The starting design was a nanobody that sat against the helices of its target, an RNA polymerase sigma-70 region 4 domain-containing protein. All structures and binding effects described here were predicted by computation, and none was measured.

Target sequence: MTREKLEEYKSKKDEIHELQQKLQHLGEGDSLIGNDVILDYQTGYPRPQSIVGYDYLKEQHLKNKWQHNLDKLTVECIEVELWIEEIPDSLTRRIFRMRYIDGKSQEEVGKAVHMSQSNVSRKIENYINLHKMHKKV

Starting nanobody: EVQLVESGGGLVQAGGSLRLSCAASGFTVSSSGIYWYRQAPGKQRVVVASIFPGGSTVYSNSVKGRFTISRDNAKNTVYLQMNSLKPEDTAVYYCARLTDTIFDTAGHWGQGTQVTVSS

Here is the predicted structure of the unmutated complex.
Amino acid sequence: MTREKLEEYKSKKDEIHELQQKLQHLGEGDSLIGNDVILDYQTGYPRPQSIVGYDYLKEQHLKNKWQHNLDKLTVECIEVELWIEEIPDSLTRRIFRMRYIDGKSQEEVGKAVHMSQSNVSRKIENYINLHKMHKKV
Amino acid sequence: EVQLVESGGGLVQAGGSLRLSCAASGFTVSSSGIYWYRQAPGKQRVVVASIFPGGSTVYSNSVKGRFTISRDNAKNTVYLQMNSLKPEDTAVYYCARLTDTIFDTAGHWGQGTQVTVSS
């Protein structure tokens, strides 16, 4: 686990929420998809359809792209959460959860655990440097 | 109403295999992240595997290479294939719907299914 991945967590969570909103609104059609009325070619009856053919394909391509990005960001965020859950020392685990998951400043974390901001900063840095995840060959 | 029902637990010898099932109702399993937790006696619940709407998966280090999470959208069911089982895998296994973080456990848990691995 790197310091960069921990610090990026909050921004990735925000992007996840933004993509979830985009996916929720995609089926509503107004900004990205035109409206038209066409005949059902199999039955011959008129039916109103907002999307036939071209606009449906655009919707599917955007949905797939945004879902892929959402999955990637979600995996990256869950990996941070798992790494923090696996911290064995309760105090260290609470510090990392407050700092990186809850988004508290080091000063706010220090007040919660009765430590100075500088001692919180040192404990975070020392733990990251000592417990780097390494793949053995 | 959202419901998750776990099944497929049992007693198995070390090195054996089991397949757990998580049947969902009230939502489509492909619309949310779904994960498996386990809880051993006297310990906190920990995540072992997750699957997300686009099909991506995440595993804890303790189960990588031994467990496989999968999804059958037609049956609205998520599976956990557990191979090379060890006594330390003994726990109650729960499936849950991901709402925000793995630390948020409110609201969407099944009853659990007991897995016991004998040496």
């Amino acid at each position: 686990m790197t310091r960069e991945k921990l610090e990026e967590y909050k921004s990735k969570k925000d992007e996840i929420h933004e993509l979830q909103q985009k996916l929720q609104h995609l089926g509503e059609g107004d900004s990205l998809i035109g409206n038209d009325v066409i005949l059902d070619y199999q039955t011959g009856y008129p039916r109103p359809q907002s999307i036939v053919g071209y606009d449906y394909l655009k919707e599917q391509h955007l949905k797939n792209k945004w879902q892929h990005n959402l999955d990637k960001l979600t995996v990256e965020c869950i990996e941070v959460e798992l790494w923090i859950e696996e911290i064995p020392d309760s105090l260290t685990r609470r510090i990392f959860r407050m700092r990186y998951i809850d988004g508290k400043s080091q000063e706010e974390v220090g007040k919660a655990v009765h430590m100075s901001q500088s001692n919180v900063s040192r404990k975070i840095e020392n733990y990251i440097n000592l417990h780097k995840m390494h793949k053995k060959v | 109403e959202v419901q998750l029902v776990e099944s497929g637990g049992g007693l198995v010898q070390a090195g054996g295999s089991l397949r757990l099932s998580c049947a969902a109702s009230g939502f489509t399993v492909s619309s949310s992240g779904i994960y498996w937790y386990r809880q051993a006696p006297g310990k906190q619940r920990v995540v072992v595997a997750s699957i997300f709407p686009g099909g991506s998966t995440v595993y804890s280090n303790s189960v990588k290479g031994r467990f496989t999470i999968s999804r059958d959208n037609a049956k609205n069911t998520v599976y956990l294939q557990m191979n090379s089982l060890k006594p330390e895998d003994t726990a109650v296994y729960y499936c849950a719907r991901l709402t925000d973080t793995i630390f948020d456990t409110a609201g969407h848990w099944g009853q659990g299914t007991q897995v016991t691995v004998s040496s």

Residues are numbered sequentially along each chain, not by an antibody scheme. In the binder's CDR2, Gly54, Gly55 and Ser56 hydrogen-bonded to target Asp71, while Phe52 and Val58 lay over target Val75 and Ile78. In CDR3, Asp100 paired with target Lys13, and Thr101, Ile102 and Phe103 gathered around target Glu81. Framework residues Val46 and Val47 touched target Glu85 and Leu82, respectively. Each variant below was made from the best design at that point, the parent, and compared with it.

The first binder mutation, Asp100Trp in CDR3, was predicted to weaken binding greatly. The aspartate had made a salt bridge and a backbone hydrogen bond with target Lys13, whereas the variant could not be placed reliably on the target. Losing the charge pair and adding a bulky ring were both plausible causes.

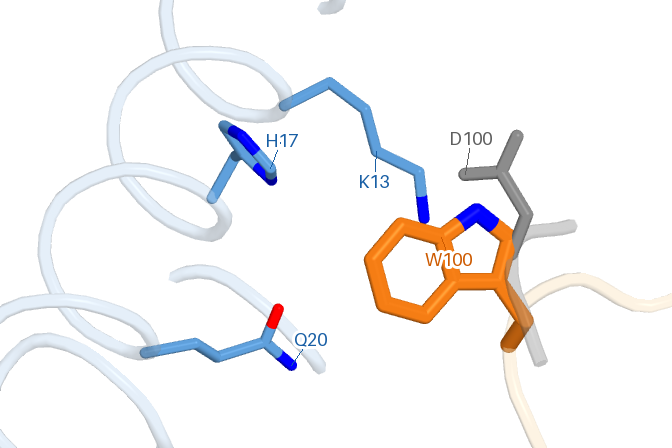
Asp100Trp near target Lys13, His17 and Gln20, with the old side chain in gray, the new one in orange and target residues in blue. Here and below, any dashes link polar atoms that lie close in one sampled model; the discussion ignores those that don't recur across predictions.

With Ser56Trp in CDR2, computed binding went down. Serine had hydrogen-bonded to target Asp71 through both its backbone and its side chain. Tryptophan spread across target His68, Asp71, Lys72 and Val75 without those bonds, and binder Gly55 lost its own bond to Asp71. The broader contact apparently did not repay the polar losses.

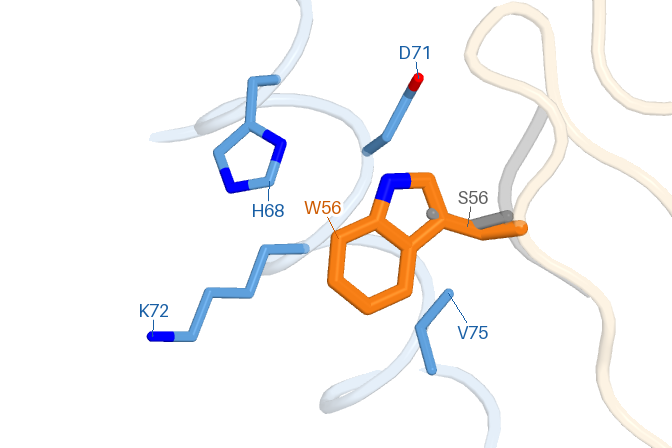
Ser56Trp beside target His68, Asp71, Lys72 and Val75.

Ile102Trp in CDR3 made the modelled interaction much weaker. Isoleucine had nestled among target Ile78, Glu81, Leu82 and Glu85, with its backbone bonded to Glu81. No dependable bound arrangement emerged for the variant, which suggested that this spot had too little room for an indole ring.

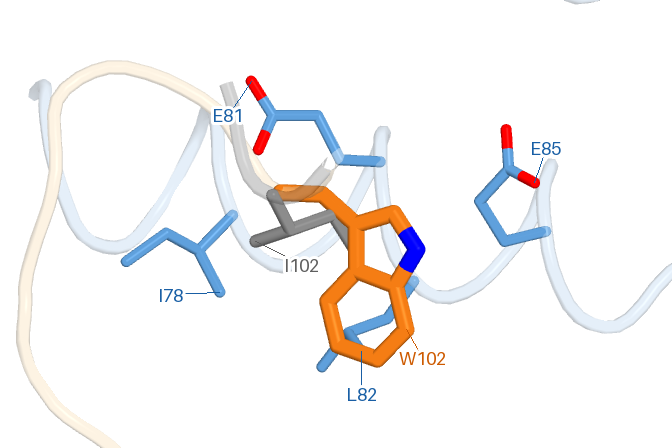
Ile102Trp among target Ile78, Glu81, Leu82 and Glu85.

Predicted binding was weaker with Gly54Asn in CDR2. Asparagine touched target Asp71 but lacked glycine's backbone bond to it, and binder Gly55 and Ser56 each lost a hydrogen bond there as well. Binder Val58 also traded target Val75 for Leu82, so the added side chain seemed to have shifted the loop.

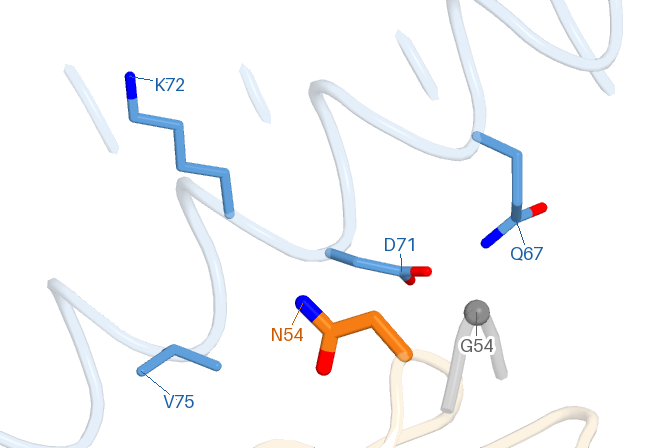
Gly54Asn with target Gln67, Asp71, Lys72 and Val75.

One position earlier, Pro53Lys sent computed binding sharply down. Proline had rested against target Gln67. Lysine kept that contact and added a hydrogen bond, while binder Asp100 gained one to target His17. These gains did not explain the result, though proline's rigid ring may have helped hold CDR2 in shape.

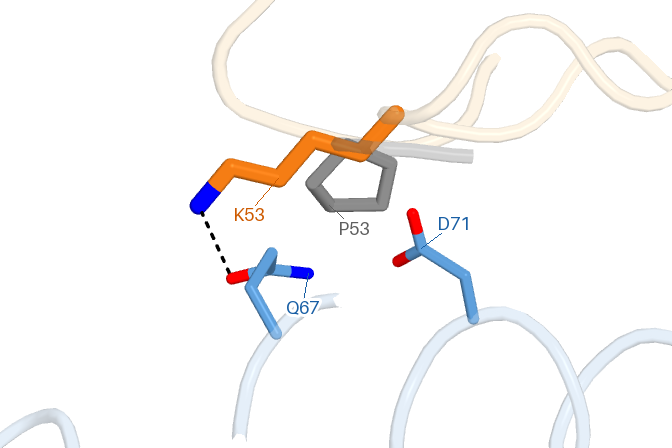
Pro53Lys next to target Gln67 and Asp71.

Thr101Asn in CDR3 was predicted to strengthen binding, and this variant became the parent. Both threonine and asparagine lay against target Glu81, so the contacts offered no clear reason. An amide without threonine's branching next to the backbone may have suited the loop's shape or its polar surroundings better.

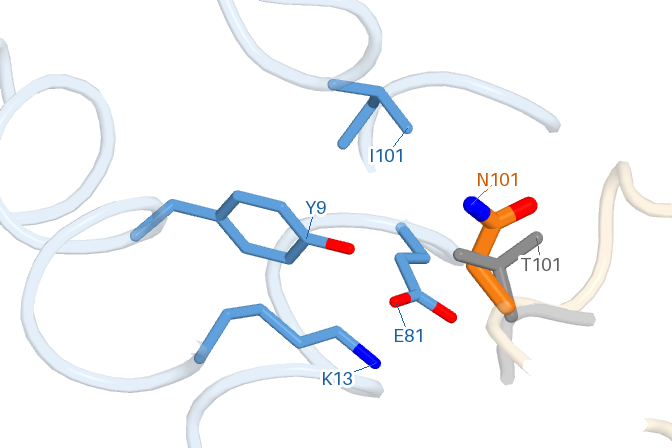
Thr101Asn with target Tyr9, Lys13, Glu81 and Ile101.

On that new parent, Gly54Ser made predicted binding much weaker. Serine retained the backbone bond to target Asp71 and added a hydrogen bond through its hydroxyl. However, the backbone of binder Gly55 and the side chain of binder Ser56 both lost their bonds to that aspartate. The new bond appeared to come at the expense of its neighbours.

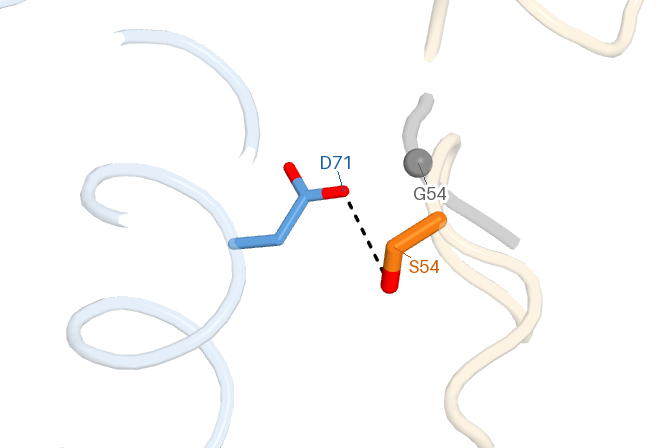
Gly54Ser beside target Asp71.

The modelled interaction got weaker with Ser56Gln. The longer glutamine leaned on target Val75 instead of bonding to Asp71, and binder Gly55 again lost its backbone bond. Taken with the tryptophan variant, this suggested that serine's short reach put its hydroxyl in place for the carboxylate without disturbing the turn.

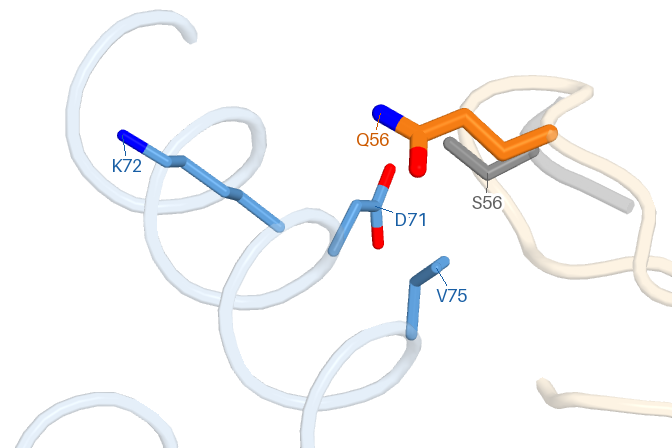
Ser56Gln near target Asp71, Lys72 and Val75.

With Phe52His in CDR2, computed binding went up, and the mutation was carried forward alongside Thr101Asn. Phenylalanine had covered target Thr74, Val75 and Ile78, while histidine touched only Thr74 and Ile78. Contact alone therefore did not account for the gain. A smaller, more polar ring may have been a better match for a patch that combined a hydroxyl with hydrocarbon.

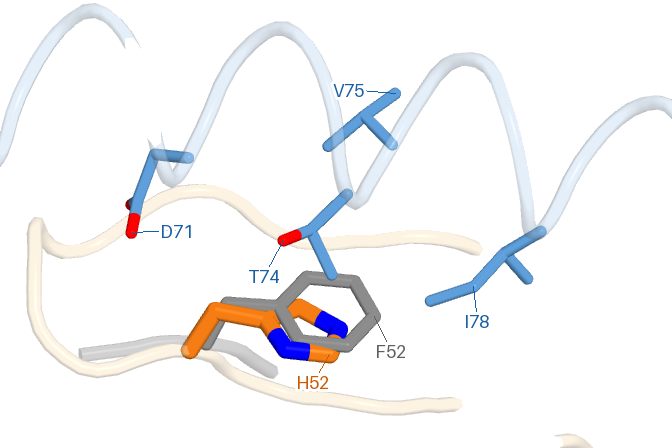
Phe52His with target Asp71, Thr74, Val75 and Ile78.

Ile34Val in CDR1 was predicted to weaken binding relative to this doubly mutated parent. Neither residue made lasting contact with the target, leaving no direct explanation. This position usually points into a nanobody's core, so shortening it may have loosened the support beneath the loops.

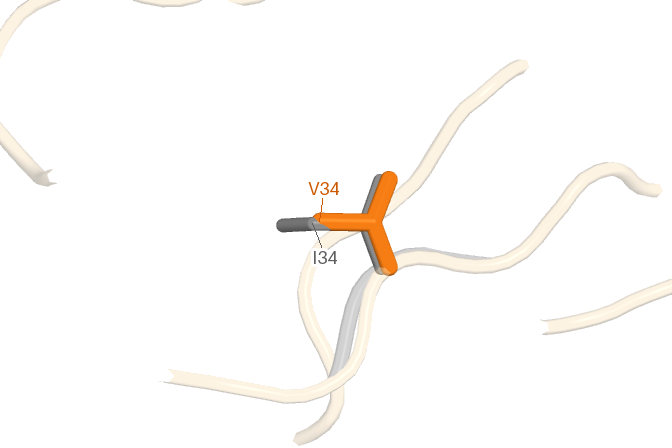
Ile34Val in the binder, with no target residue near enough to be drawn.

His52Lys left the modelled interaction far weaker. Histidine had lain against target Thr74 and Ile78, but the lysine variant's position on the target was uncertain. Since both phenylalanine and histidine had fared better, a flexible, charged chain was probably a poor substitute for a flat ring on this uncharged patch.

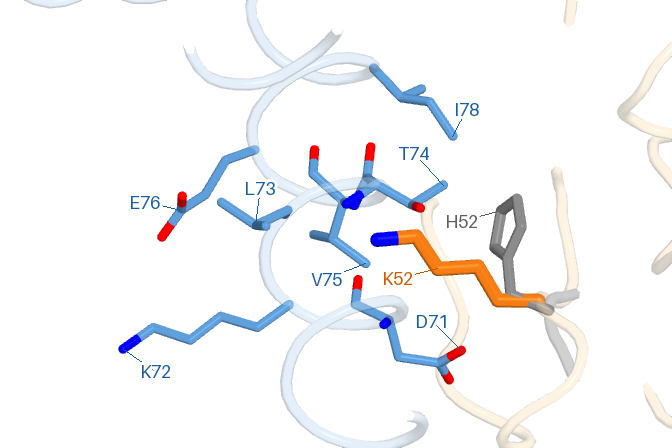
His52Lys laid onto the parent's pose, with target residues including Asp71, Thr74, Val75 and Ile78.

In CDR3, Phe103Leu lowered computed binding. The phenyl ring had contacted target Glu81, Ile84, Glu85, Arg97 and Ile101, and leucine no longer reached Glu81 or Ile84. Binder Val46 and Ile102 also lost touch with target Glu85, although Ile102 picked up target Ile78. Being hydrophobic was apparently not enough, as leucine filled the site less completely.

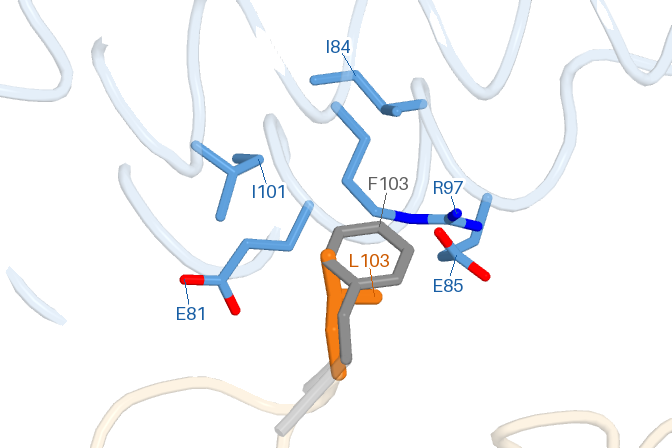
Phe103Leu among target Glu81, Ile84, Glu85, Arg97 and Ile101.

For Asn101Ser, predicted binding was weaker. In this parent, asparagine touched both Glu81 and Ile101 of the target, and serine replaced those contacts with a hydrogen bond to Glu81. Elsewhere, binder Val46 parted from target Glu85, binder His52 left target Ile78, and binder Ser56 lost its backbone bond to target Asp71. These scattered losses suggested a change in how the nanobody sat.

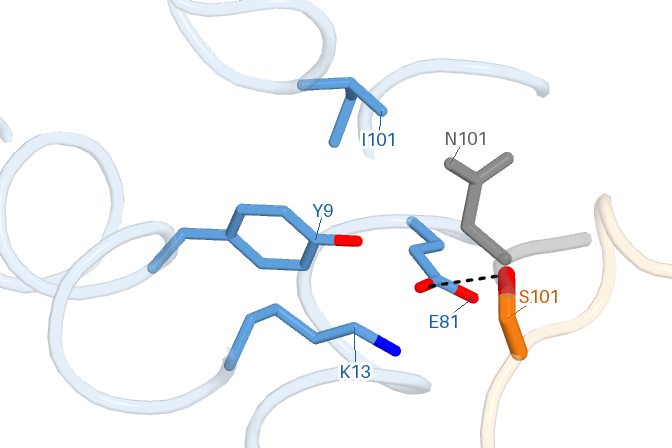
Asn101Ser near target Tyr9, Lys13, Glu81 and Ile101.

Gly54Ser was tried again, now with His52 present, and the modelled interaction got weaker. As before, serine added a hydrogen bond to target Asp71 while binder Gly55 lost one. Binder His52 also came away from target Thr74 and Ile78, although binder Ile102 gained contact with Ile78. On both parents, even a small side chain seemed to unsettle the turn.

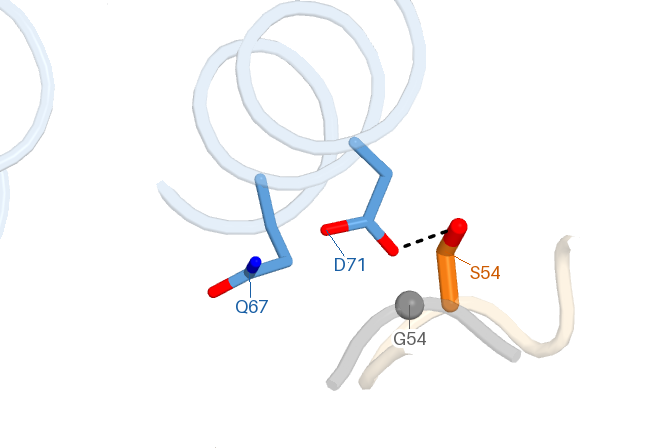
Gly54Ser with target Gln67 and Asp71.

At the same position, Gly54Lys brought computed binding down. Lysine kept the backbone bond to target Asp71, lay along Gln67 and Asp71, and reached Asn64 with a hydrogen bond. Yet binder Gly55 and Ser56 lost their backbone bonds to Asp71. Every replacement of Gly54 had broken the Gly55 bond, perhaps because the turn relied on a backbone shape that glycine adopts most easily.

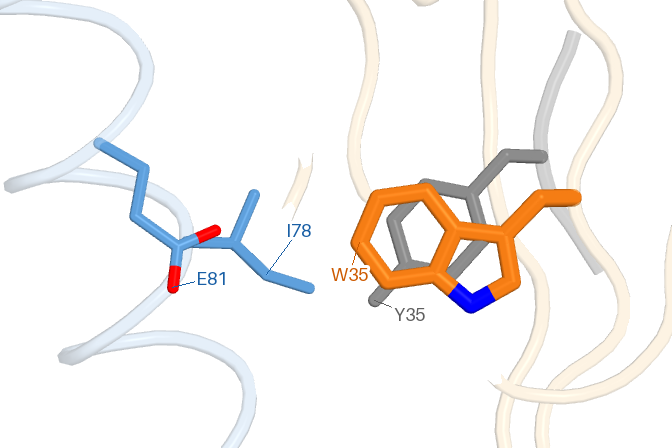
Tyr35Trp near target Ile78 and Glu81.



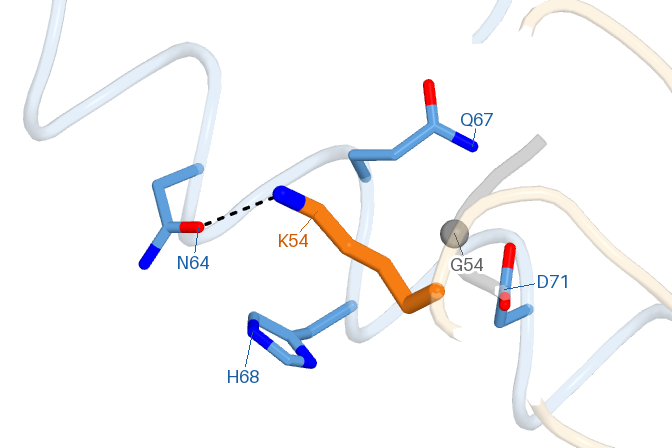
Gly54Lys with target Asn64, Gln67, His68 and Asp71.

Just before that lysine variant, and on the same parent, Tyr35Trp in CDR1 had been predicted to weaken binding. Both rings touched target Ile78, but with tryptophan, binder Val46 lost contact with target Glu85. The larger ring found no new partner and may have nudged the framework away.

Phe103Lys in CDR3 made predicted binding far weaker. Phenylalanine had been surrounded by target Glu81, Ile84, Glu85, Arg97 and Ile101, and no trustworthy placement was found for the variant. Despite the nearby glutamates, the site probably acted as a nonpolar hollow, lined by the isoleucines and the carbon stems of the charged side chains. That would also fit the smaller penalty for leucine.

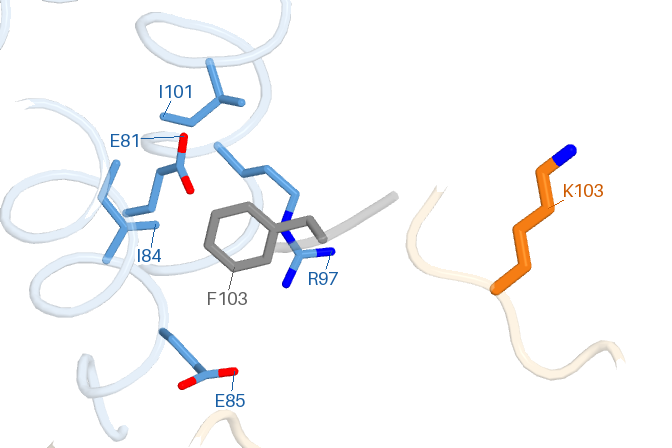
Phe103Lys laid onto the parent's pose, with target Glu81, Ile84, Glu85, Arg97 and Ile101.

The best design carried Phe52His and Thr101Asn. Its predicted binding was far stronger than that of the starting nanobody, and its interface was modelled with confidence.

Final nanobody: EVQLVESGGGLVQAGGSLRLSCAASGFTVSSSGIYWYRQAPGKQRVVVASIHPGGSTVYSNSVKGRFTISRDNAKNTVYLQMNSLKPEDTAVYYCARLTDNIFDTAGHWGQGTQVTVSS

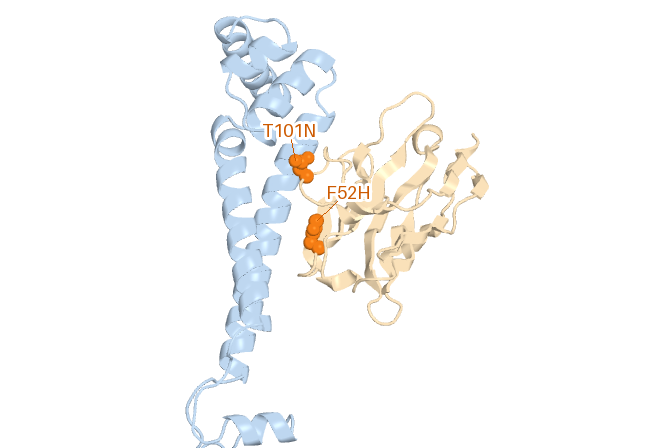
The whole final complex, with the target in pale blue, the binder in pale orange and the Phe52His and Thr101Asn side chains as orange spheres.

Overall, the predictions favored a binder that held the target's helical face with both CDR2 and CDR3. At target Asp71, they favored a compact binder turn of Pro53, Gly54, Gly55 and Ser56, with backbone groups and a short hydroxyl supplying the hydrogen bonds. Beside it, binder position 52 did best with a small polar ring against target Thr74 and Ile78. In CDR3, the preferred residues were an acidic Asp100 for target Lys13, the amide of Asn101 by target Glu81, an aliphatic Ile102 by target Leu82 and an aromatic Phe103 reaching target Ile84 and Ile101. Binder Tyr35, Val46, Val47 and Val58 added surrounding contact, and Asn61 hydrogen-bonded to target Glu86.

The predictions disfavored lysine at binder positions 52, 53 and 103, tryptophan at 35, 100 and 102, longer side chains at 56, smaller ones at 34, 101 and 103, and every side chain tried at 54. Above all, they favored keeping the hydrogen bonds around target Asp71 intact over adding new contacts nearby.